The target was a cupin domain-containing protein from Salinimicrobium.

Target sequence: MLVKEIISELPTATKILVRKFEQEAGSHVLAIGLNKDVILKEHKSDIPARILVIKGAVTYIAGEKRTRLELFDEHIIPVGEYHAVQPHEDSIFLVIKK

Starting nanobody (VHH), numbered sequentially along the chain: EVQLVESGGRLVRTGGSLRLSCAASGDIDSIDIMGWFRQAPGKEREVVAEIYILLGGTWHADFVKGRFTISRDNAKNTVYLQMNSLKPEDTAVYYCAADTNTVRRPGYNHWGQGTQVTVSS

Here is the predicted structure of the unmutated complex.
Amino acid sequence: MLVKEIISELPTATKILVRKFEQEAGSHVLAIGLNKDVILKEHKSDIPARILVIKGAVTYIAGEKRTRLELFDEHIIPVGEYHAVQPHEDSIFLVIKK
Amino acid sequence: EVQLVESGGRLVRTGGSLRLSCAASGDIDSIDIMGWFRQAPGKEREVVAEIYILLGGTWHADFVKGRFTISRDNAKNTVYLQMNSLKPEDTAVYYCAADTNTVRRPGYNHWGQGTQVTVSS
């Protein structure tokens, strides 16, 4: 189970954990796991996306803007917006593209 | 085993452009992040740009923002570095690197042999 694999690895992870749910043309759902001490570093996407928290809590950081996302909160990631994701605890979120 | 082969380094004039390529082969499904690094004589190796292979997100160091762009060709398992507005300070050996998710160790664990970029006045 992709998410259960992330859960088992989270306590000791030193980098982001990534699992892809589907492998077909147009498949666009990823699960991202962040240990509480691991940040998803600043980056941008060339495809619009949505983040959905399914475990823990994170802050979405874009420039000076900080948006806290609790369990089951969603946030739109605009194309070209540089952003980072800072976990507050061991966290898992989905990245749903398009 | 992941193998990385860089190409495209050459001599170019200040203000010129160059595209570097990094072809990945072997266990490419294990690659999480690929990056470009550079090392000038007498300096430490430094990160230039990174791409999260599955996530698709990119990052560029401040000293190259607006001039260099990392990108990927999904069909060819190749990562590129488009280098525009080149300066003499960009002269370095450029390395392609990959970080796989098969081990729980931090940092890039696969490196190419490097390609020389020389920018003349």
């Amino acid at each position: 189970m992709l998410v259960k694999e992330i859960i088992s690895e989270l306590p000791t992870a030193t980098k982001i954990l990534v699992r892809k749910f589907e492998q077909e043309a147009g498949s666009h759902v990823l699960a991202i796991g962040l240990n509480k001490d691991v940040i998803l570093k600043e980056h941008k996407s060339d495809i619009p996306a949505r983040i959905l928290v399914i475990k823990g809590a994170v802050t979405y950081i874009a420039g000076e803007k900080r948006t806290r996302l609790e369990l089951f909160d969603e946030h739109i990631i605009p194309v070209g917006e540089y952003h980072a994701v800072q976990p507050h605890e061991d966290s898992i979120f989905l990245v749903i593209k398009k | 085993e992941v193998q990385l082969v860089e190409s495209g380094g050459r001599l170019v004039r200040t203000g010129g452009s160059l595209r570097l390529s990094c072809a990945a082969s072997g266990d490419i499904d294990s690659i999480d992040i690929m990056g470009w690094f550079r090392q000038a004589p007498g300096k430490e190796r430094e990160v230039v740009a990174e791409i999260y292979i599955l996530l698709g997100g990119t990052w560029h160091a401040d000293f190259v923002k607006g001039r260099f762009t990392i990108s990927r060709d999904n069909a060819k398992n190749t990562v590129y570095l488009q280098m525009n507005s080149l300066k003499p300070e960009d002269t370095a050996v450029y390395y392609c690197a990959a970080d796989t998710n098969t081990v729980r160790r931090p940092g890039y664990n696969h490196w190419g042999q490097g390609t020389q970029v020389t920018v003349s006045s």

All structures and effects on binding described here were predicted from computer-generated models, not measured.

## Round 1: Pro106Ser

Think of Pro106Ser as a predicted downgrade to binding. In the starting design, Pro106 of the binder's CDR3 only grazed the target's Thr14, and with serine there the nanobody could not be placed confidently. So slight a contact hardly explained the loss, but proline restricts the backbone and may have helped hold the loop in shape. The starting design remained the running best.

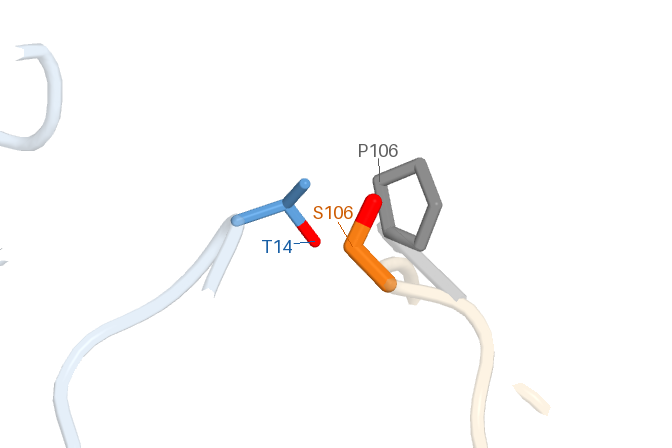
Pro106Ser laid onto the earlier pose near target Thr14, with the old side chain in gray, the new one in orange and the target in blue. In every panel, a dashed line is a polar contact in that particular model; some don't hold up in repeat predictions, and the text doesn't count them.

## Round 2: Val103Ser

For the Val103Ser variant, the interface was predicted to bind better. Val103, in CDR3, had made no steady contact, whereas Ser103 hydrogen-bonded through its backbone to the target's Lys15. The backbone of binder Arg105 also gained a bond to Lys15, and binder Tyr52 settled against target Lys41. Since both new bonds used the binder's main chain, serine probably helped by letting the loop fit around the lysine. Val103Ser was carried forward.

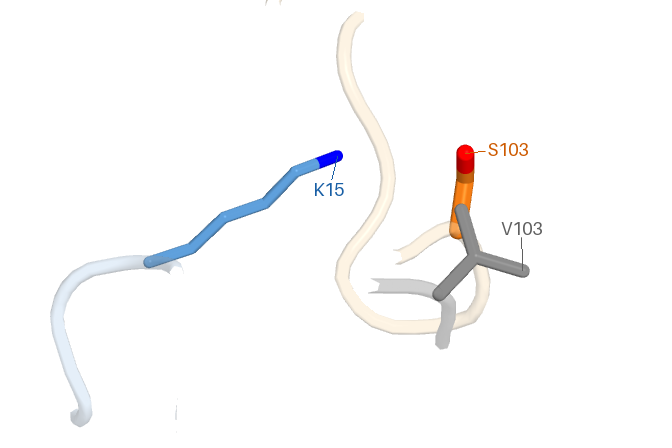
Val103Ser beside target Lys15, with the old binder laid onto the new pose.

## Round 3: Asp99Tyr

Asp99Tyr was evaluated next, and the result was predicted to be a far looser binder than the running best. Asp99, in CDR3, had rested against the target's Lys15 and formed a salt bridge with it. The tyrosine variant had no reliable pose. A bulky neutral ring cannot replace a charge pair, and it may also have crowded the loop around the lysine. Asp99 stayed.

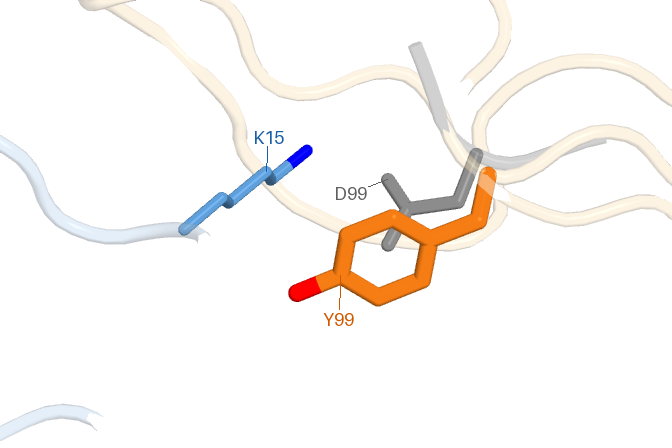
Asp99Tyr beside target Lys15, with the variant laid onto the earlier pose.

## Round 4: Gly107Ala

Gly107Ala amounted to a large downgrade in predicted binding. Gly107, in CDR3, had only brushed the target's Lys15, and alanine held no steady contact. Farther away, binder Tyr52 lost its packing against target Leu40 and Lys41, and binder Thr58 lost its main-chain hydrogen bond with target Lys44. A new salt bridge from binder Lys65 to target Glu42 did not compensate. Glycine allows backbone shapes that alanine disfavors, so one added methyl group may have disturbed how the nanobody sat. Gly107 was kept.

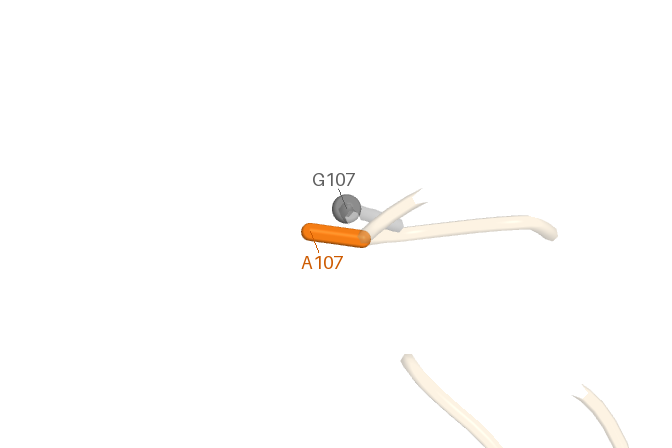
Gly107Ala, with the old binder laid onto the new pose and no target residue close enough to draw.

## Round 5: Tyr52Asn

For the Tyr52Asn variant, the modelled interface bound far worse. Tyr52, in CDR2, had lain against the target's Ile16, Leu40, Lys41 and His43. Asparagine only just reached Ile16, and the backbone bond from binder Arg105 to target Lys15 also disappeared. A short polar side chain apparently could not cover the surface that the ring had occupied, and the mutation was dropped.

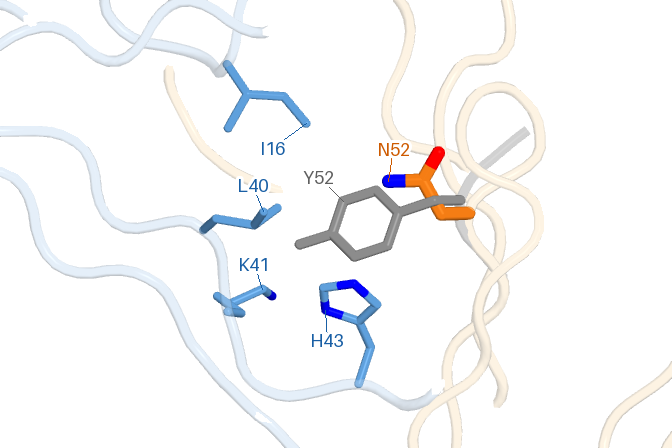
Tyr52Asn with target Ile16, Leu40, Lys41 and His43.

## Round 6: Tyr108Glu

The mutation under evaluation was Tyr108Glu, and it gave a much looser predicted binder than the running best. Tyr108, in CDR3, had made only glancing contact with the target's Lys41. A glutamate near a lysine might look attractive, but no trustworthy placement emerged for this variant. The contacts did not explain so large a loss, although the ring may have supported the binder's own loop. Tyr108 remained.

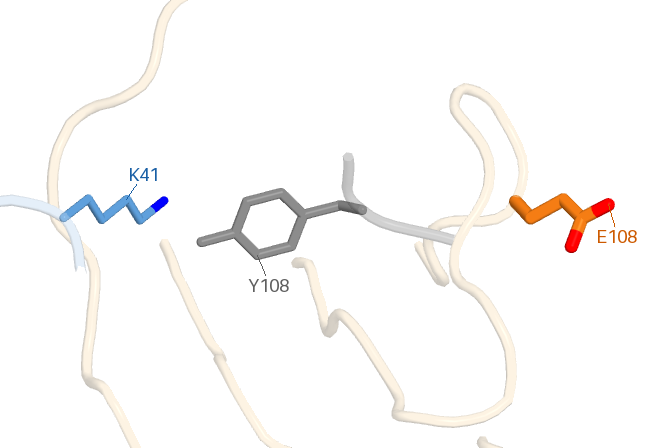
Tyr108Glu near target Lys41, with the variant laid onto the earlier pose.

## Round 7: Leu55Glu

Think of Leu55Glu as a large downgrade to computed binding. Leu55, in CDR2, had nestled against the target's Leu40 and His43. Glutamate kept the backbone bond to target Lys97, touched Leu30 and hydrogen-bonded to His43, but gave up the original packing. In CDR3, Arg104 and Arg105 lost their bonds to target Thr12 and Lys15, respectively. Placing a charge among leucines probably cost more than a hydrogen bond could repay, and Leu55 was retained.

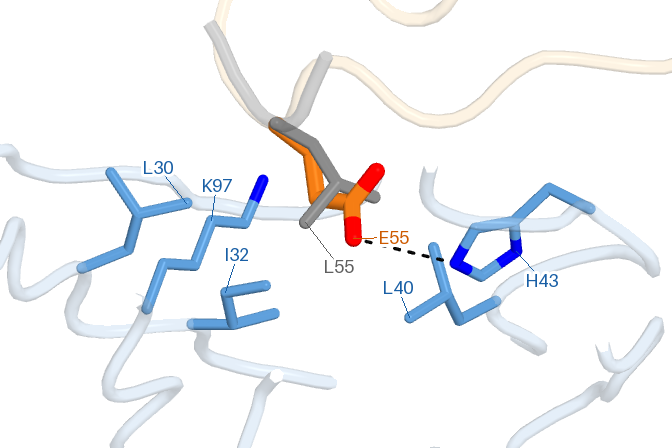
Leu55Glu with target Leu30, Ile32, Leu40, His43 and Lys97.

## Round 8: Arg104Gly

With Arg104Gly, the interface was expected to bind far worse. Arg104, in CDR3, had hydrogen-bonded to the backbone of the target's Thr12, while glycine merely skimmed Thr14 and Lys15. Binder Thr100, Ser103 and Arg105 all lost their backbone bonds to Lys15, although binder Asp32 gained a salt bridge to it. The spread of these losses suggested that a flexible glycine had loosened the whole loop. The running best was unchanged.

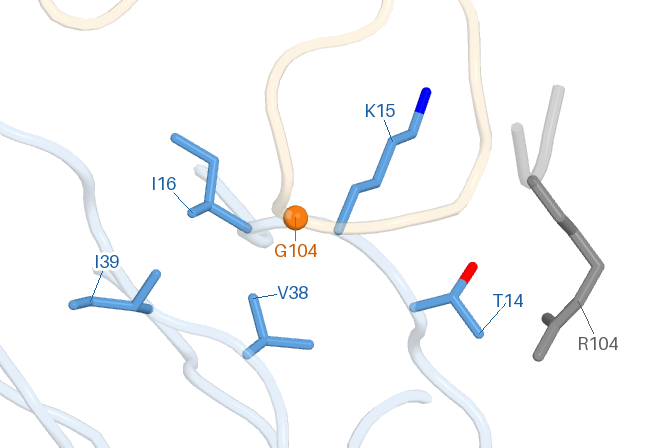
Arg104Gly with target Thr14, Lys15, Ile16, Val38 and Ile39, the old binder laid onto the new pose.

## Round 9: Arg104Lys

Next came Arg104Lys, predicted to be about as tight a binder as the running best. Arginine's bond to the backbone of target Thr12 gave way to one between the lysine's own backbone and target Thr14. The Thr12 bond therefore seemed dispensable, at least when the side chain stayed long and positively charged. With no clear gain, Arg104 was kept.

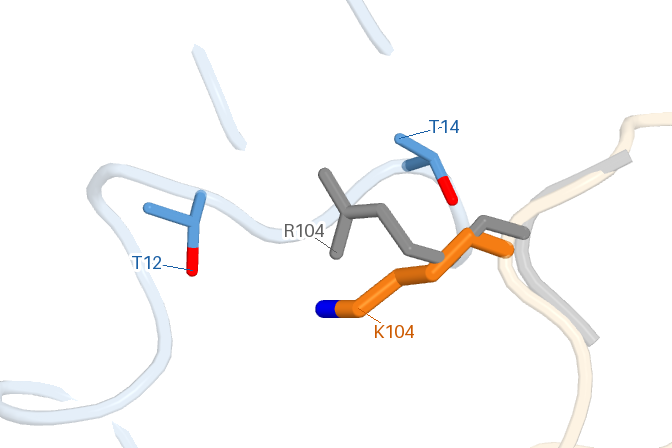
Arg104Lys with target Thr12 and Thr14.

## Round 10: Trp59Met

Trp59Met was a downgrade to predicted binding. Trp59, in CDR2, had pressed against the target's Glu42 and Tyr82, whereas methionine made only light contact with those residues and His43. Methionine is hydrophobic too, but its narrow, flexible chain probably could not stand in for the broad face of an indole ring. Binder Arg104 also lost its bond to target Thr12, and the mutation was set aside.

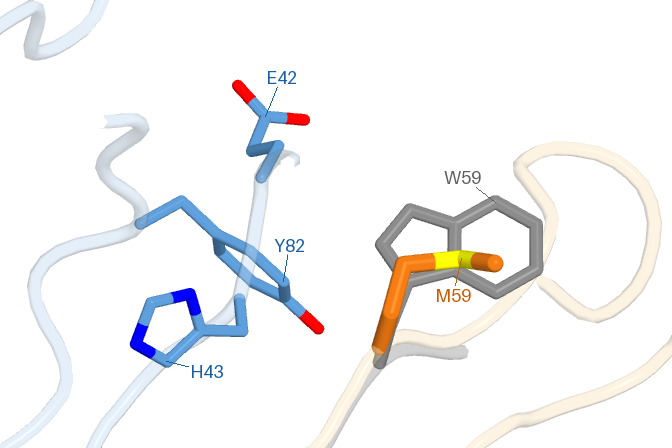
Trp59Met with target Glu42, His43 and Tyr82.

## Round 11: Arg104Met

For the Arg104Met variant, the computed interface bound worse. The bond to target Thr12 vanished, methionine found no lasting contact, and neighboring Arg105 lost its backbone bond to target Lys15. Across the substitutions at this position, lysine had held level, methionine fell behind and glycine fell far behind. That order suggested that both positive charge and a substantial side chain mattered. Arg104 stayed in place.

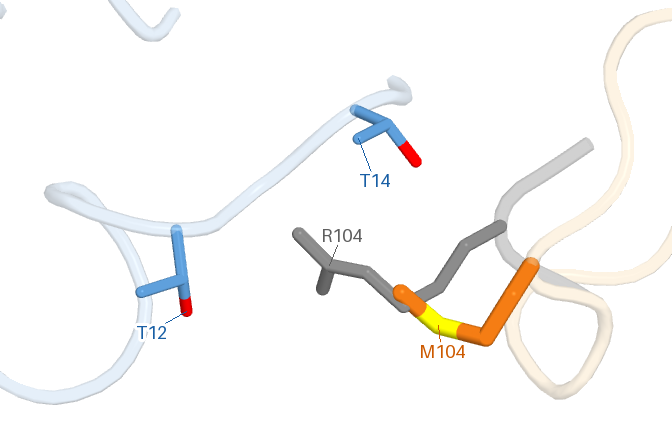
Arg104Met with target Thr12 and Thr14.

## Round 12: Leu55Trp

When Leu55Trp was evaluated, the modelled binder was about as tight as the running best. Tryptophan preserved leucine's packing against target Leu40 and His43 and its backbone bond to Lys97. It also lay against Ile16, Val18, Leu30, Ile32 and Lys97, and hydrogen-bonded to His43, while binder Tyr52 lost contact with target Lys41. The site had room for a larger hydrophobic group, but the cost of fitting it may have offset the added contacts. Leu55 was kept.

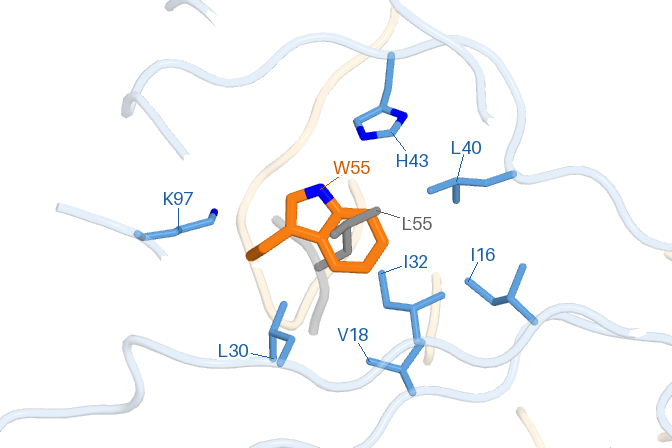
Leu55Trp with target Ile16, Val18, Leu30, Ile32, Leu40, His43 and Lys97.

## Round 13: Asn109Asp

Think of Asn109Asp as a predicted upgrade to binding. Neither residue at this CDR3 position touched the target consistently. Elsewhere, binder Leu55 gained packing against target Leu30 and Val95, while binder Tyr52 stopped packing against target Lys41. Direct contacts did not explain the gain. The negative charge may have influenced the loop's shape or complemented the lysines of the target site from a distance. Asn109Asp joined Val103Ser in the running best.

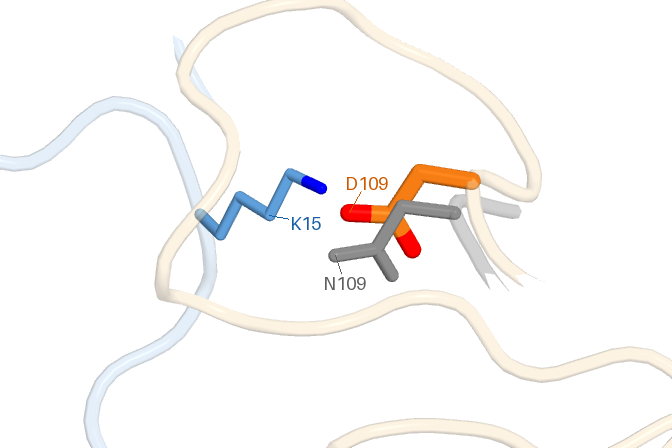
Asn109Asp with target Lys15.

## Round 14: Asp32Leu

For the Asp32Leu variant, the interface was predicted to bind better. Asp32, in CDR1, had scarcely reached the target's Lys15 and Ile16, whereas leucine packed against both. Lysine carries a hydrocarbon stem beneath its charged tip, and alongside an isoleucine that stem probably offered a surface better suited to a nonpolar partner. Asp32Leu was added to the running best.

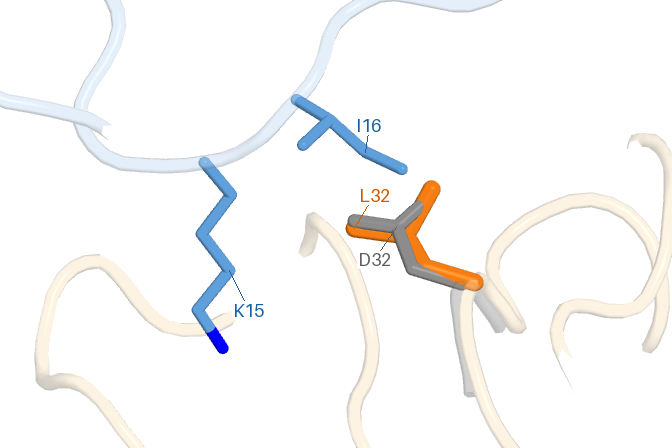
Asp32Leu with target Lys15 and Ile16.

## Round 15: Thr100Asn

The evaluation moved to Thr100Asn, which gave a looser predicted binder than the running best. Both residues at this CDR3 position bonded to the target's Lys15 through the backbone, and binder Tyr52 regained its packing against target Lys41. These contacts left the decline unexplained, though threonine's branched side chain may have steadied the loop better. Thr100 was retained.

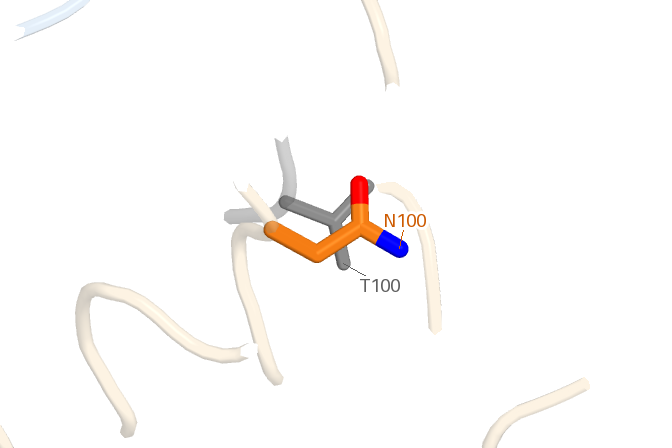
Thr100Asn, with no target residue close enough to draw.

## Round 16: Tyr52Glu

Tyr52Glu came out as a large downgrade to modelled binding. In the running best, Tyr52 covered the target's Ile16, Leu40 and His43 and hydrogen-bonded to the backbone of Lys41. With glutamate the pose shifted, and the new residue bonded to target Ser45 and the backbone of Asp46, close to that aspartate's like charge. Binder Leu55, Trp59 and Lys65 lost their packing against target His43, Glu42 and Tyr82, respectively. As with asparagine, removing the ring probably removed an anchor, and Tyr52 stayed.

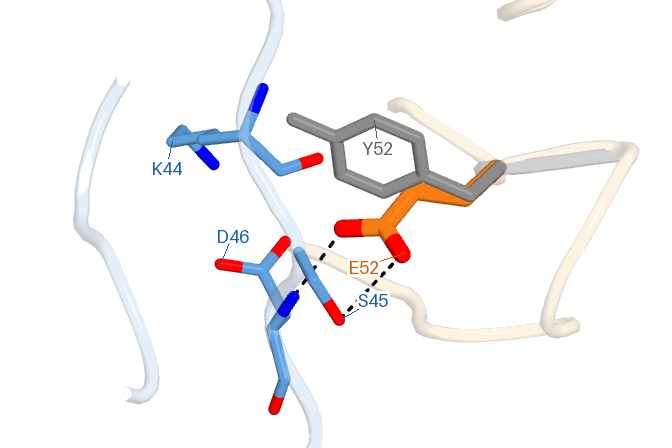
Tyr52Glu with target Lys44, Ser45 and Asp46, the old binder laid onto the new pose.

## Round 17: Tyr52Phe

For the Tyr52Phe variant, the interface was expected to bind about the same. Phenylalanine lacks tyrosine's hydroxyl and lost the bond to the backbone of target Lys41, but it packed against Ile16, Leu40, Lys41 and His43. Set beside the asparagine and glutamate variants, this pointed to the aromatic ring as the important feature. The running best kept Tyr52.

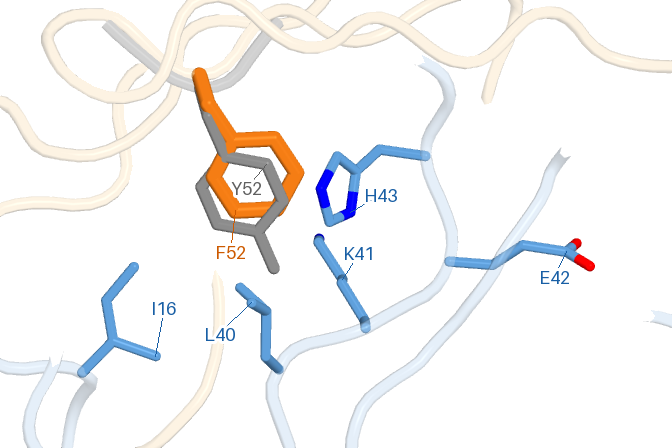
Tyr52Phe with target Ile16, Leu40, Lys41, Glu42 and His43.

## What the predictions favored

The overall best design was Asp32Leu + Val103Ser + Asn109Asp. It had a confidently modelled interface and was predicted to bind far better than the start.

Its sequence was: EVQLVESGGRLVRTGGSLRLSCAASGDIDSILIMGWFRQAPGKEREVVAEIYILLGGTWHADFVKGRFTISRDNAKNTVYLQMNSLKPEDTAVYYCAADTNTSRRPGYDHWGQGTQVTVSS

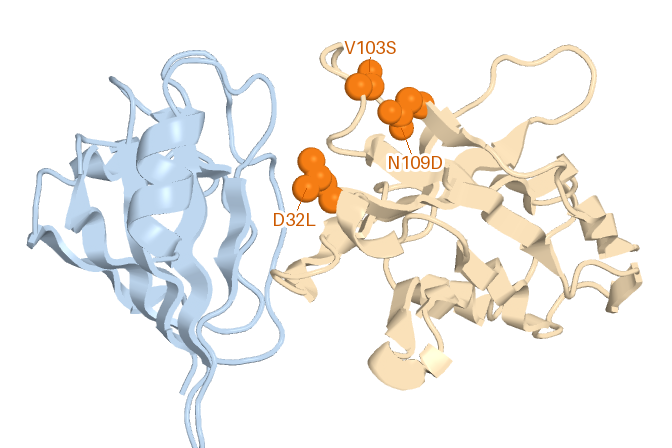
The whole final complex, with the target in pale blue, the binder in pale orange and the side chains that differ from the start as orange spheres.

In CDR2, the predictions favored aromatic and hydrophobic side chains. Position 52 needed a ring, either tyrosine or phenylalanine, against target Ile16, Leu40 and His43. Position 55 suited leucine among target Leu30, Leu40, His43 and Val95, with no advantage from tryptophan, while position 59 preferred tryptophan to methionine against target Glu42 and Tyr82. The best model also paired binder Glu50 with target Lys41, binder Leu54 with target Val18, and the backbones of binder Thr58 and target Lys44, although those binder positions were never varied.

Around the target's Lys15, the predictions favored a salt bridge from Asp99, nonpolar packing from Leu32, and backbone hydrogen bonds from Thr100, Ser103 and Arg105. CDR3 fared best with a long, positively charged residue at 104 and aspartate at 109.

The predictions argued against replacing the ring at 52 with a smaller polar residue, putting a negative charge at 55, or trading Asp99 for a bulky neutral residue. They also favored keeping Pro106, Gly107 and Tyr108, which hardly touched the target but probably maintained the shape of the loop that held Lys15.